# Fitting an antibody to a toxin's helical face

How does an antibody hold a surface that is part grease and part charge? The site on this target, a toxin, is mostly helical, with leucine, isoleucine and tyrosine lying among lysines, glutamines and a glutamate. A binder has to cover the nonpolar side chains without stranding the polar ones away from water.

The toxin sequence: MANYNLSTKAQHDLIAIYKYGIKFFGQSPATSYLQELENFLIELSDRPTLAKDASTIANGLKFYNYKAHVIFYHFENGNEIYVLRVLGKRMNFIEHL

The starting antibody Fv: VH: QVQLVESGPGLVQPSQSLSITCTVSGFSLTDSIDHWVRQSPGKGLEWLGVIVVNILKIYNAAFISRLSITKDNSKSQVFFKMNSLQPNDTAVYYCDRTNDETWALEYWGQGTLVTVSA VL: DVLMTQSPLSLPVSLGDQASISCRSSQTLLNGNGDTYLEWYLQKPGQSPKLLIYKASNRLYGVPDRFSGSGSGTDFTLKISRVEAEDLGVYYCFQNLLIPYTFGGGTKLEIK

The predicted pose of the binder on its target:
Amino acid sequence: MANYNLSTKAQHDLIAIYKYGIKFFGQSPATSYLQELENFLIELSDRPTLAKDASTIANGLKFYNYKAHVIFYHFENGNEIYVLRVLGKRMNFIEHL
Amino acid sequence: QVQLVESGPGLVQPSQSLSITCTVSGFSLTDSIDHWVRQSPGKGLEWLGVIVVNILKIYNAAFISRLSITKDNSKSQVFFKMNSLQPNDTAVYYCDRTNDETWALEYWGQGTLVTVSA
Amino acid sequence: DVLMTQSPLSLPVSLGDQASISCRSSQTLLNGNGDTYLEWYLQKPGQSPKLLIYKASNRLYGVPDRFSGSGSGTDFTLKISRVEAEDLGVYYCFQNLLIPYTFGGGTKLEIK
Repeated sequence: MANYNLSTKAQHDLIAIYKYGIKFFGQSPATSYLQELENFLIELSDRPTLAKDASTIANGLKFYNYKAHVIFYHFENGNEIYVLRVLGKRMNFIEHL
Repeated sequence: QVQLVESGPGLVQPSQSLSITCTVSGFSLTDSIDHWVRQSPGKGLEWLGVIVVNILKIYNAAFISRLSITKDNSKSQVFFKMNSLQPNDTAVYYCDRTNDETWALEYWGQGTLVTVSA
Repeated sequence: DVLMTQSPLSLPVSLGDQASISCRSSQTLLNGNGDTYLEWYLQKPGQSPKLLIYKASNRLYGVPDRFSGSGSGTDFTLKISRVEAEDLGVYYCFQNLLIPYTFGGGTKLEIK
């Protein structure tokens, strides 16, 4: 069954994305983006072939560029993904991973 | 006027589950951010978790194994469930709503006392 | 978890005095968006907590201007310029930046 789990930092990342969206774009666009992000995390768990390899950073690490953000994750048992971070594309990923 | 009213069981036996319903009036729950907080003499105020616009559910790690927060926008209700209660879970339980501008717990219910018998 | 340390635990005052309450966080509460996620609440006996100050220094609409919040990073202060009887109760600081969100232990403002 497709599913995702969030690290504590990834939970913080999603809340920060939502806070940013509300501040700069308003509540309706921010809510839409958060819903699209969640739906996409489920899609990532369903479709292993979407994963891009980031093993040069850490063993088994995967990533995907989604709109303004990069999702860092790895696969777990039973078609689950564990989302480590959701970072803005302009961030230095090494310093935040 | 926005009001939040908690409705809970009052007395709970050890190891039983607690269910509390927060009924919200005067405003829509569609885009709301709803928290649960409890207050006890031994531990003071503790944040338990949040449901963000019925999309994200984030729980305090100390409670994550036994806590569930859900909501039903059509009924204007937020639901709190906690399993395996023990006497040190005796507390006043509050539902809280944030405003999108303040990001603070602007609206509080009156609280409902839950006593877990010794 | 972010530890929120309030001092003093009890603050006896006379009506009309200035009161000052401190809150220190174990980690910075400044977010990358420029906001500081520190709040102050007052709980009067028999009531739910009520929001006074959000984002460290902003008074909620309807809160008297004798209340002011200040501080940044990890050190925060709530000041009451002239204490009135309705200001008595327990004051809590709260951070909602880092999960789990955490409250301070409270400061009881009471009559000498």

All structures and outcomes here were computed, with effects on binding inferred from models of the complex and never measured. Numbering runs sequentially along each chain; antibody residues are marked heavy or light, and the rest belong to the toxin.

At the start, the heavy loops covered the stretch around Y18, while the light loops faced H12, K19 and K23. A script chose the changes, and each step was compared with the best design so far, called the reference.

## Step 1: heavy W103I

With heavy W103I, predicted affinity was far lower. The CDR-H3 tryptophan had lain against Y18, K19 and I22, and without it the model could not place the antibody reliably. Isoleucine is hydrophobic too, but probably too small to replace a broad ring spanning those side chains.

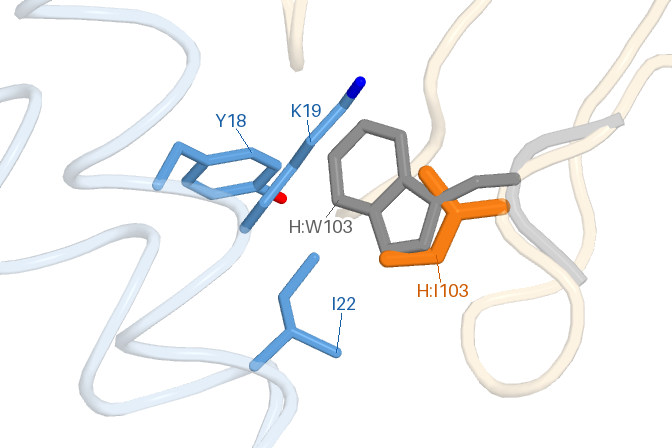
Heavy W103I beside Y18, K19 and I22, with the old side chain gray, the new one orange and the toxin's residues blue. The close-ups each come from a single predicted structure, whose polar contacts are dashed; the discussion ignores those that don't recur across predictions.

## Step 2: heavy V52S and light D35E

Heavy V52S with light D35E came out far behind in the prediction. Heavy V52 in CDR-H2 had touched Y18, and light D35 in CDR-L1 had formed a salt bridge with K23. The variant had no dependable binding mode. Serine gives up nonpolar surface and glutamate moves the charge outward, so either could have been responsible.

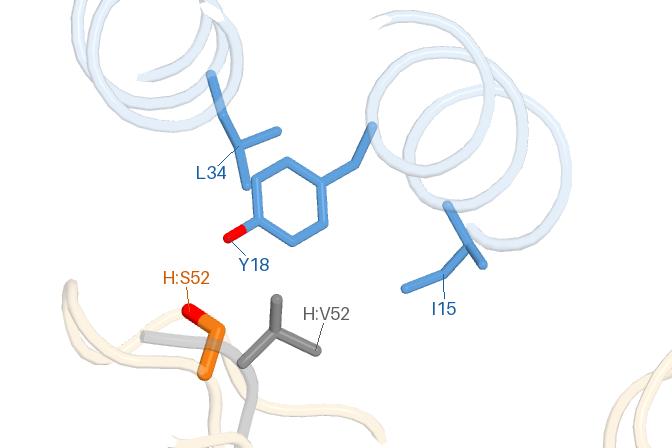
Heavy V52S, laid onto the earlier pose, near I15, Y18 and L34.

## Step 3: heavy L56S and I58L, light D35S and Y37L

Combining heavy L56S and I58L with light D35S and Y37L sent computed binding sharply down. Heavy L56 had met L14, heavy I58 had covered Q11 and I15, and light Y37 had rested against K19. Those contacts were disturbed along with the K23 salt bridge, and the resulting complex was too uncertain to single out a cause.

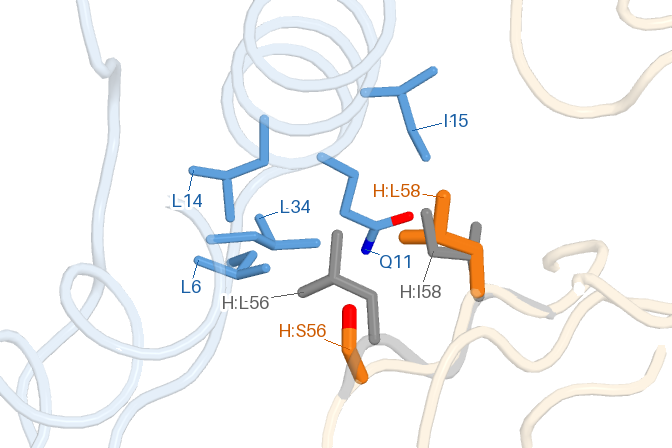
Heavy L56S and I58L, laid onto the earlier pose, with L6, Q11, L14, I15 and L34.

## Step 4: light D35T and L97I

Light D35T and L97I together were expected to hurt badly. Light L97 in CDR-L3 had only grazed H12, whereas threonine at light 35 removed the charge paired with K23. That makes the lost charge the likelier explanation, though no trustworthy structure emerged to check it.

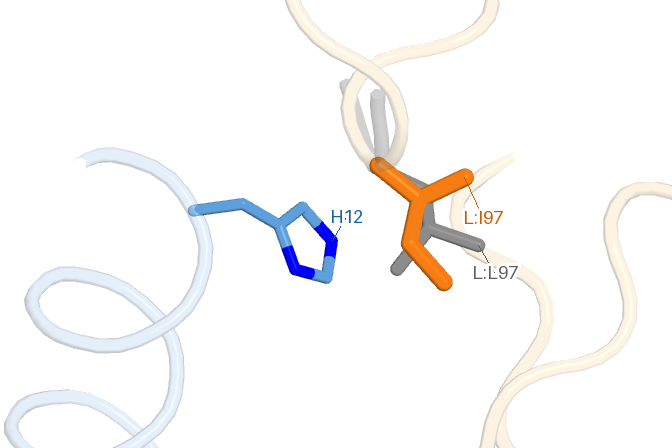
Light L97I next to H12.

## Step 5: light Y37R, N96R, L98R and I99V

The modelled interaction got much weaker with light Y37R, N96R, L98R and I99V. Light Y37 and N96 had both engaged K19, the latter through a hydrogen bond involving backbone, while light L98 and I99 sat by H12. The antibody no longer docked convincingly, plausibly because arginines were crowded against a positive lysine.

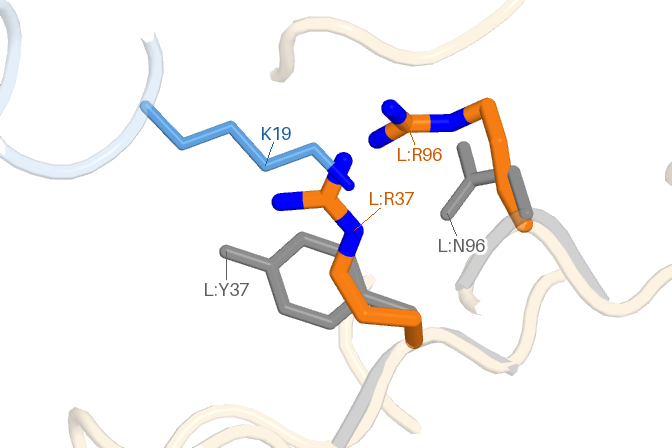
Light Y37R and N96R, laid onto the earlier pose, around K19.

## Step 6: heavy D100Q

Heavy D100Q raised predicted affinity and became the reference. Like the aspartate, this CDR-H3 glutamine lay against I22 and Q27. A neutral amide is generally cheaper to shield from water than a carboxylate, which may suit a spot beside an isoleucine. The gain came despite the loss of a backbone hydrogen bond between heavy D31 and Q27.

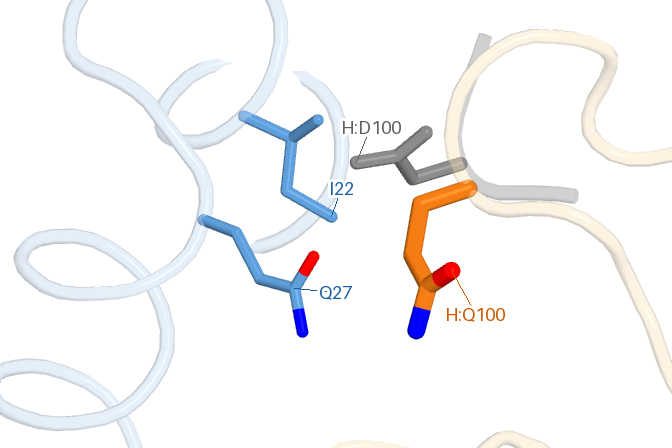
Heavy D100Q with I22 and Q27.

## Step 7: light L98I

Light L98I left computed binding about level, so it was not kept. Isoleucine sat more snugly against H12 than leucine had, and heavy Q100 picked up contact with Y18. Apparently this position tolerated either shape.

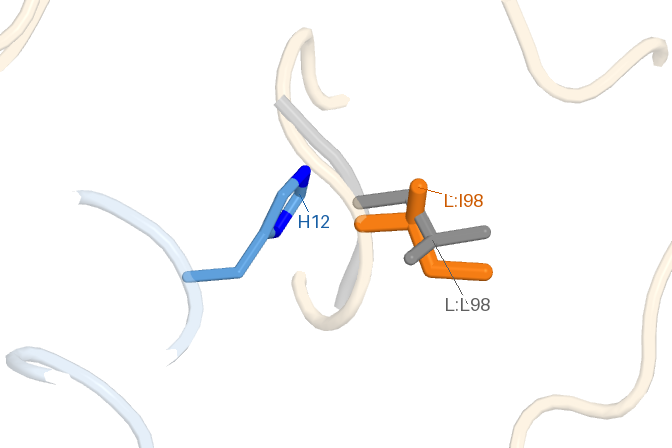
Light L98I next to H12.

## Step 8: heavy L56Y and W103L, light N31R and D35R

Heavy L56Y and W103L, joined by light N31R and D35R, finished far behind the reference in the prediction. No settled complex was found. The tryptophan over Y18, K19 and I22 was gone, a bulkier ring replaced the leucine against L14 and L34, and arginines took positions facing K19 and K23. Step 1 suggests that losing the tryptophan could have been enough.

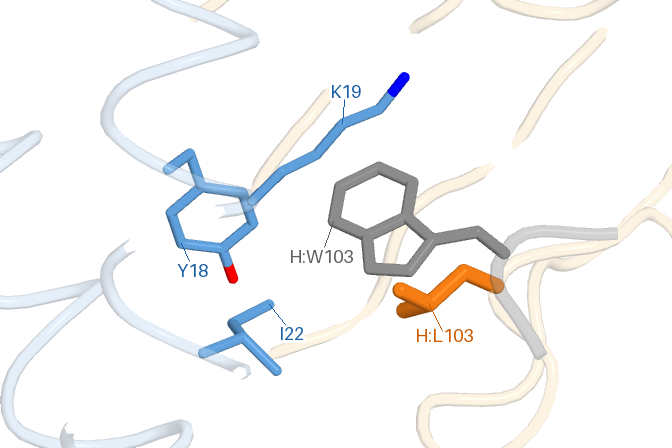
Heavy W103L, laid onto the earlier pose, with Y18, K19 and I22.

## Step 9: heavy T30K and V52I

With heavy T30K and V52I, the modelled interaction got stronger, and both were carried forward. Heavy 30 in CDR-H1 stayed clear of the toxin before and after. Isoleucine at heavy 52 kept valine's contact with Y18 and also reached I15, which light I99 now touched too. Fuller hydrophobic packing is a reasonable explanation, although the two changes were never separated.

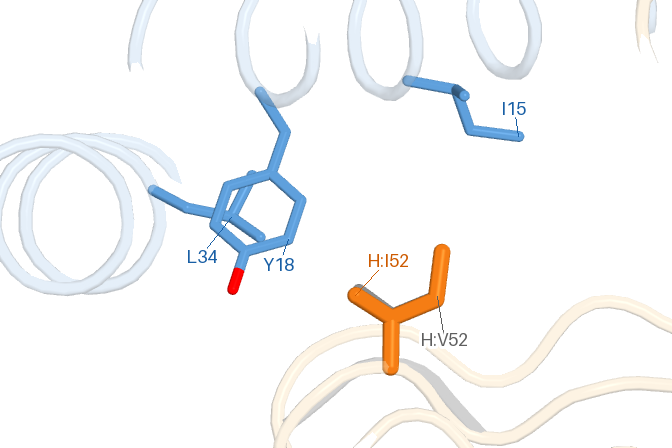
Heavy V52I among I15, Y18 and L34.

## Step 10: heavy I33V and I58V, light N31D and G32S

Heavy I33V and I58V with light N31D and G32S came out ahead in the prediction, making a new reference. Heavy 33 still just brushed Y18, and heavy V58 kept Q11 but let go of I15. Light 31 lost its faint touch on K19, and light 32 remained out of contact.

Elsewhere, heavy Q100 gained a hydrogen bond to Y18, while light N33 lost its backbone hydrogen bond to K23 and light L98 eased off H12. These mixed shifts do not clearly explain the gain.

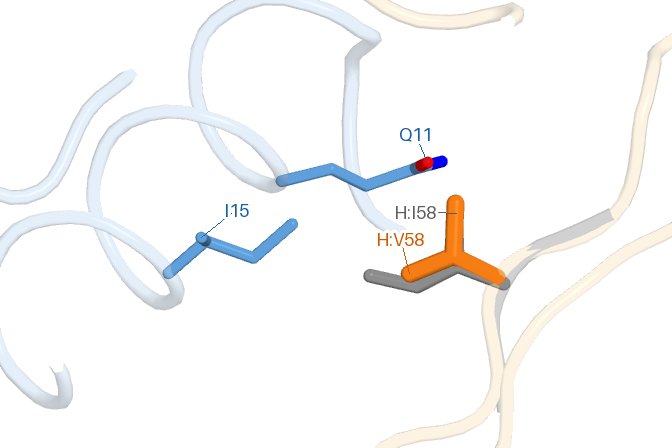
Heavy I58V with Q11 and I15.

## Step 11: heavy D31N and light N96F

Predicted affinity hardly moved with heavy D31N and light N96F, and the reference stood. Heavy D31 in CDR-H1 had by now been hydrogen bonding to both Q27 and T31. Asparagine kept the T31 bond and traded the backbone bond to Q27 for one to Y18, suggesting that the charge was dispensable. Light 96 went from skimming K19 to no lasting contact, and heavy W103 slipped off I15.

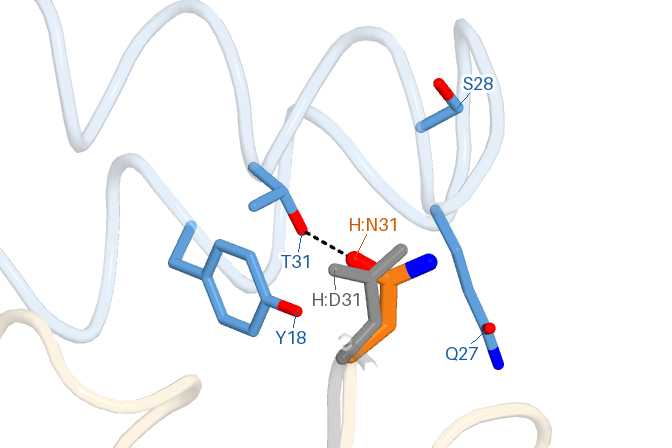
Heavy D31N with Y18, Q27, S28 and T31.

## Step 12: heavy D31A, light L97V, L98W and Y101V

Heavy D31A with light L97V, L98W and Y101V was expected neither to help nor to hurt, and none was retained. Alanine gave up the hydrogen bonds to Q27 and T31, and light V101 lost a marginal contact with I15. Meanwhile light W98 leaned on H12, light V97 took over the backbone hydrogen bond to H12 from light I99, and light D31 formed a salt bridge with K19. Gains and losses may simply have cancelled.

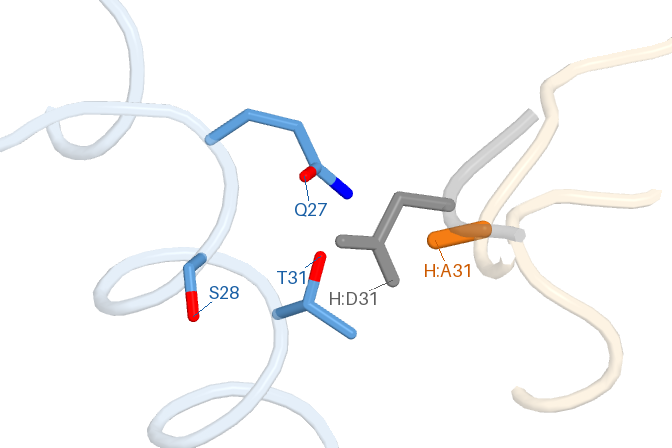
Heavy D31A with Q27, S28 and T31.

## Step 13: light D35N and Y37K

Computed binding went down with light D35N and Y37K. Light D35 had only a tenuous contact with K23 in this reference, and asparagine had none. Lysine at light 37 replaced a ring resting on K19 with a nearby positive charge, so repulsion is a likely contributor. Heavy Q100 also lost its hold on Y18 and I22.

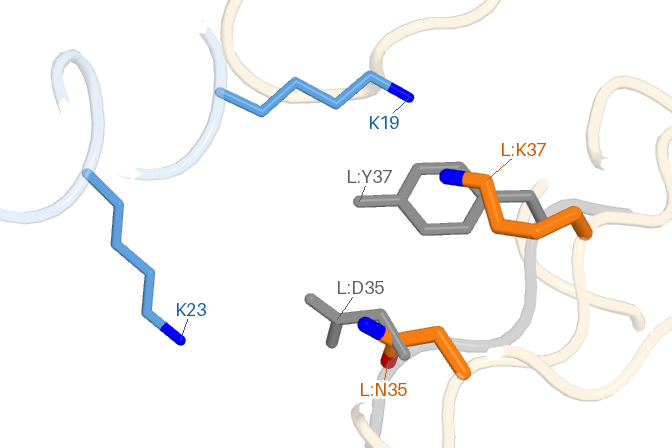
Light Y37K and D35N with K19 and K23.

## Step 14: heavy D31N, V53F and L56I, light I99L

Heavy D31N, V53F and L56I plus light I99L gave much lower predicted affinity. In CDR-H2, heavy F53 added L34 and Q35 to valine's contacts with Y18 and T31, and heavy I56 moved from L14 to L34. Heavy N31 lacked the aspartate's hydrogen bonds, and light L99 reached I15 but lost the backbone bond to H12.

Heavy I52 also came away from Y18, and heavy I55 from L34. The large ring may have displaced its neighbours, though it was never tested alone.

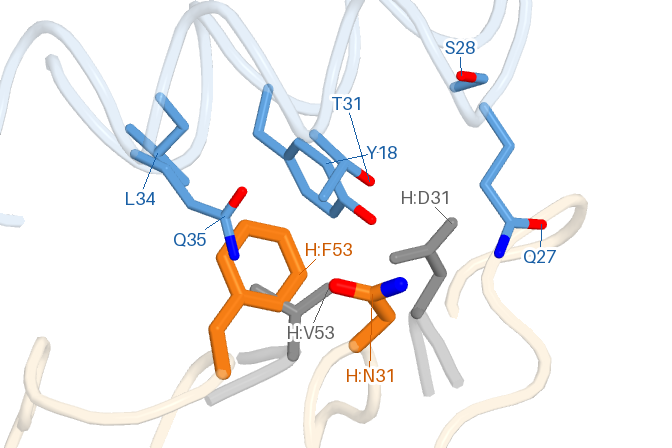
Heavy V53F and D31N with Y18, Q27, S28, T31, L34 and Q35.

## Step 15: heavy I52D

The modelled interaction became far weaker with heavy I52D. Isoleucine had nestled against I15 and Y18; aspartate lost that packing and put a negative charge near E38. Both effects probably counted, and the result fits step 2, where a variant with polar serine here also fared poorly.

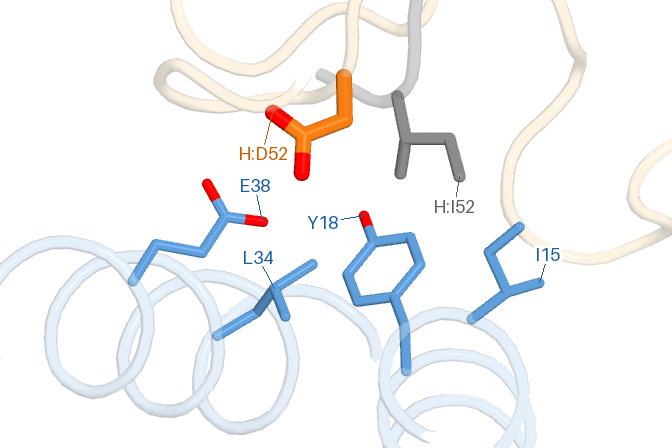
Heavy I52D with I15, Y18, L34 and E38.

## The design that emerged

The best design came from step 10, and its predicted binding was far better than the start's, with a confidently modelled interface. It carried heavy T30K, I33V, V52I, I58V and D100Q, and light N31D and G32S.

Its sequence: VH: QVQLVESGPGLVQPSQSLSITCTVSGFSLKDSVDHWVRQSPGKGLEWLGVIIVNILKVYNAAFISRLSITKDNSKSQVFFKMNSLQPNDTAVYYCDRTNQETWALEYWGQGTLVTVSA VL: DVLMTQSPLSLPVSLGDQASISCRSSQTLLDSNGDTYLEWYLQKPGQSPKLLIYKASNRLYGVPDRFSGSGSGTDFTLKISRVEAEDLGVYYCFQNLLIPYTFGGGTKLEIK

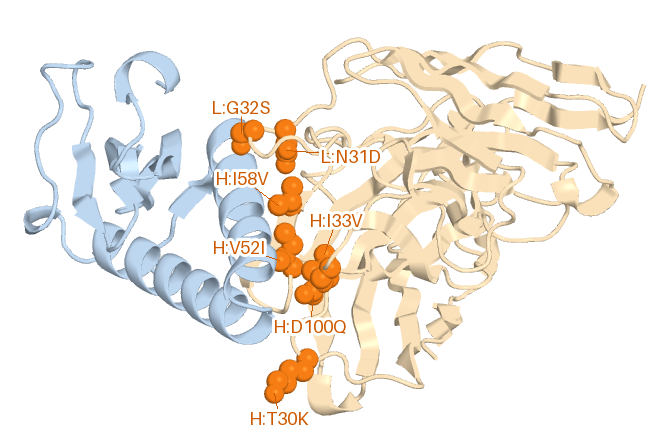
The whole final complex, with the toxin pale blue, the antibody pale orange and side chains that differ from the start as orange spheres.

## What this toxin wants from a binder

The predictions favored a hydrophobic centre over I15 and Y18, built from a broad aromatic ring at heavy 103 and a branched nonpolar side chain, preferably isoleucine, at heavy 52. Aliphatic residues at heavy 53, 55, 56 and 58 extended that cover to T31, L34, L14 and Q11.

Around it, they favored neutral glutamine at heavy 100, hydrogen bonding to Y18 and Q27. On the light chain, the best design kept Y37 against K19, I99 against H12 and aspartate at 35. Every variant replacing that aspartate fell behind, though always alongside other changes. Heavy 31 and light 98 appeared more forgiving.

The models argued against shrinking heavy W103, putting polar or acidic residues at heavy 52 and, less cleanly, adding bulk at heavy 53 or positive charge opposite K19 and K23.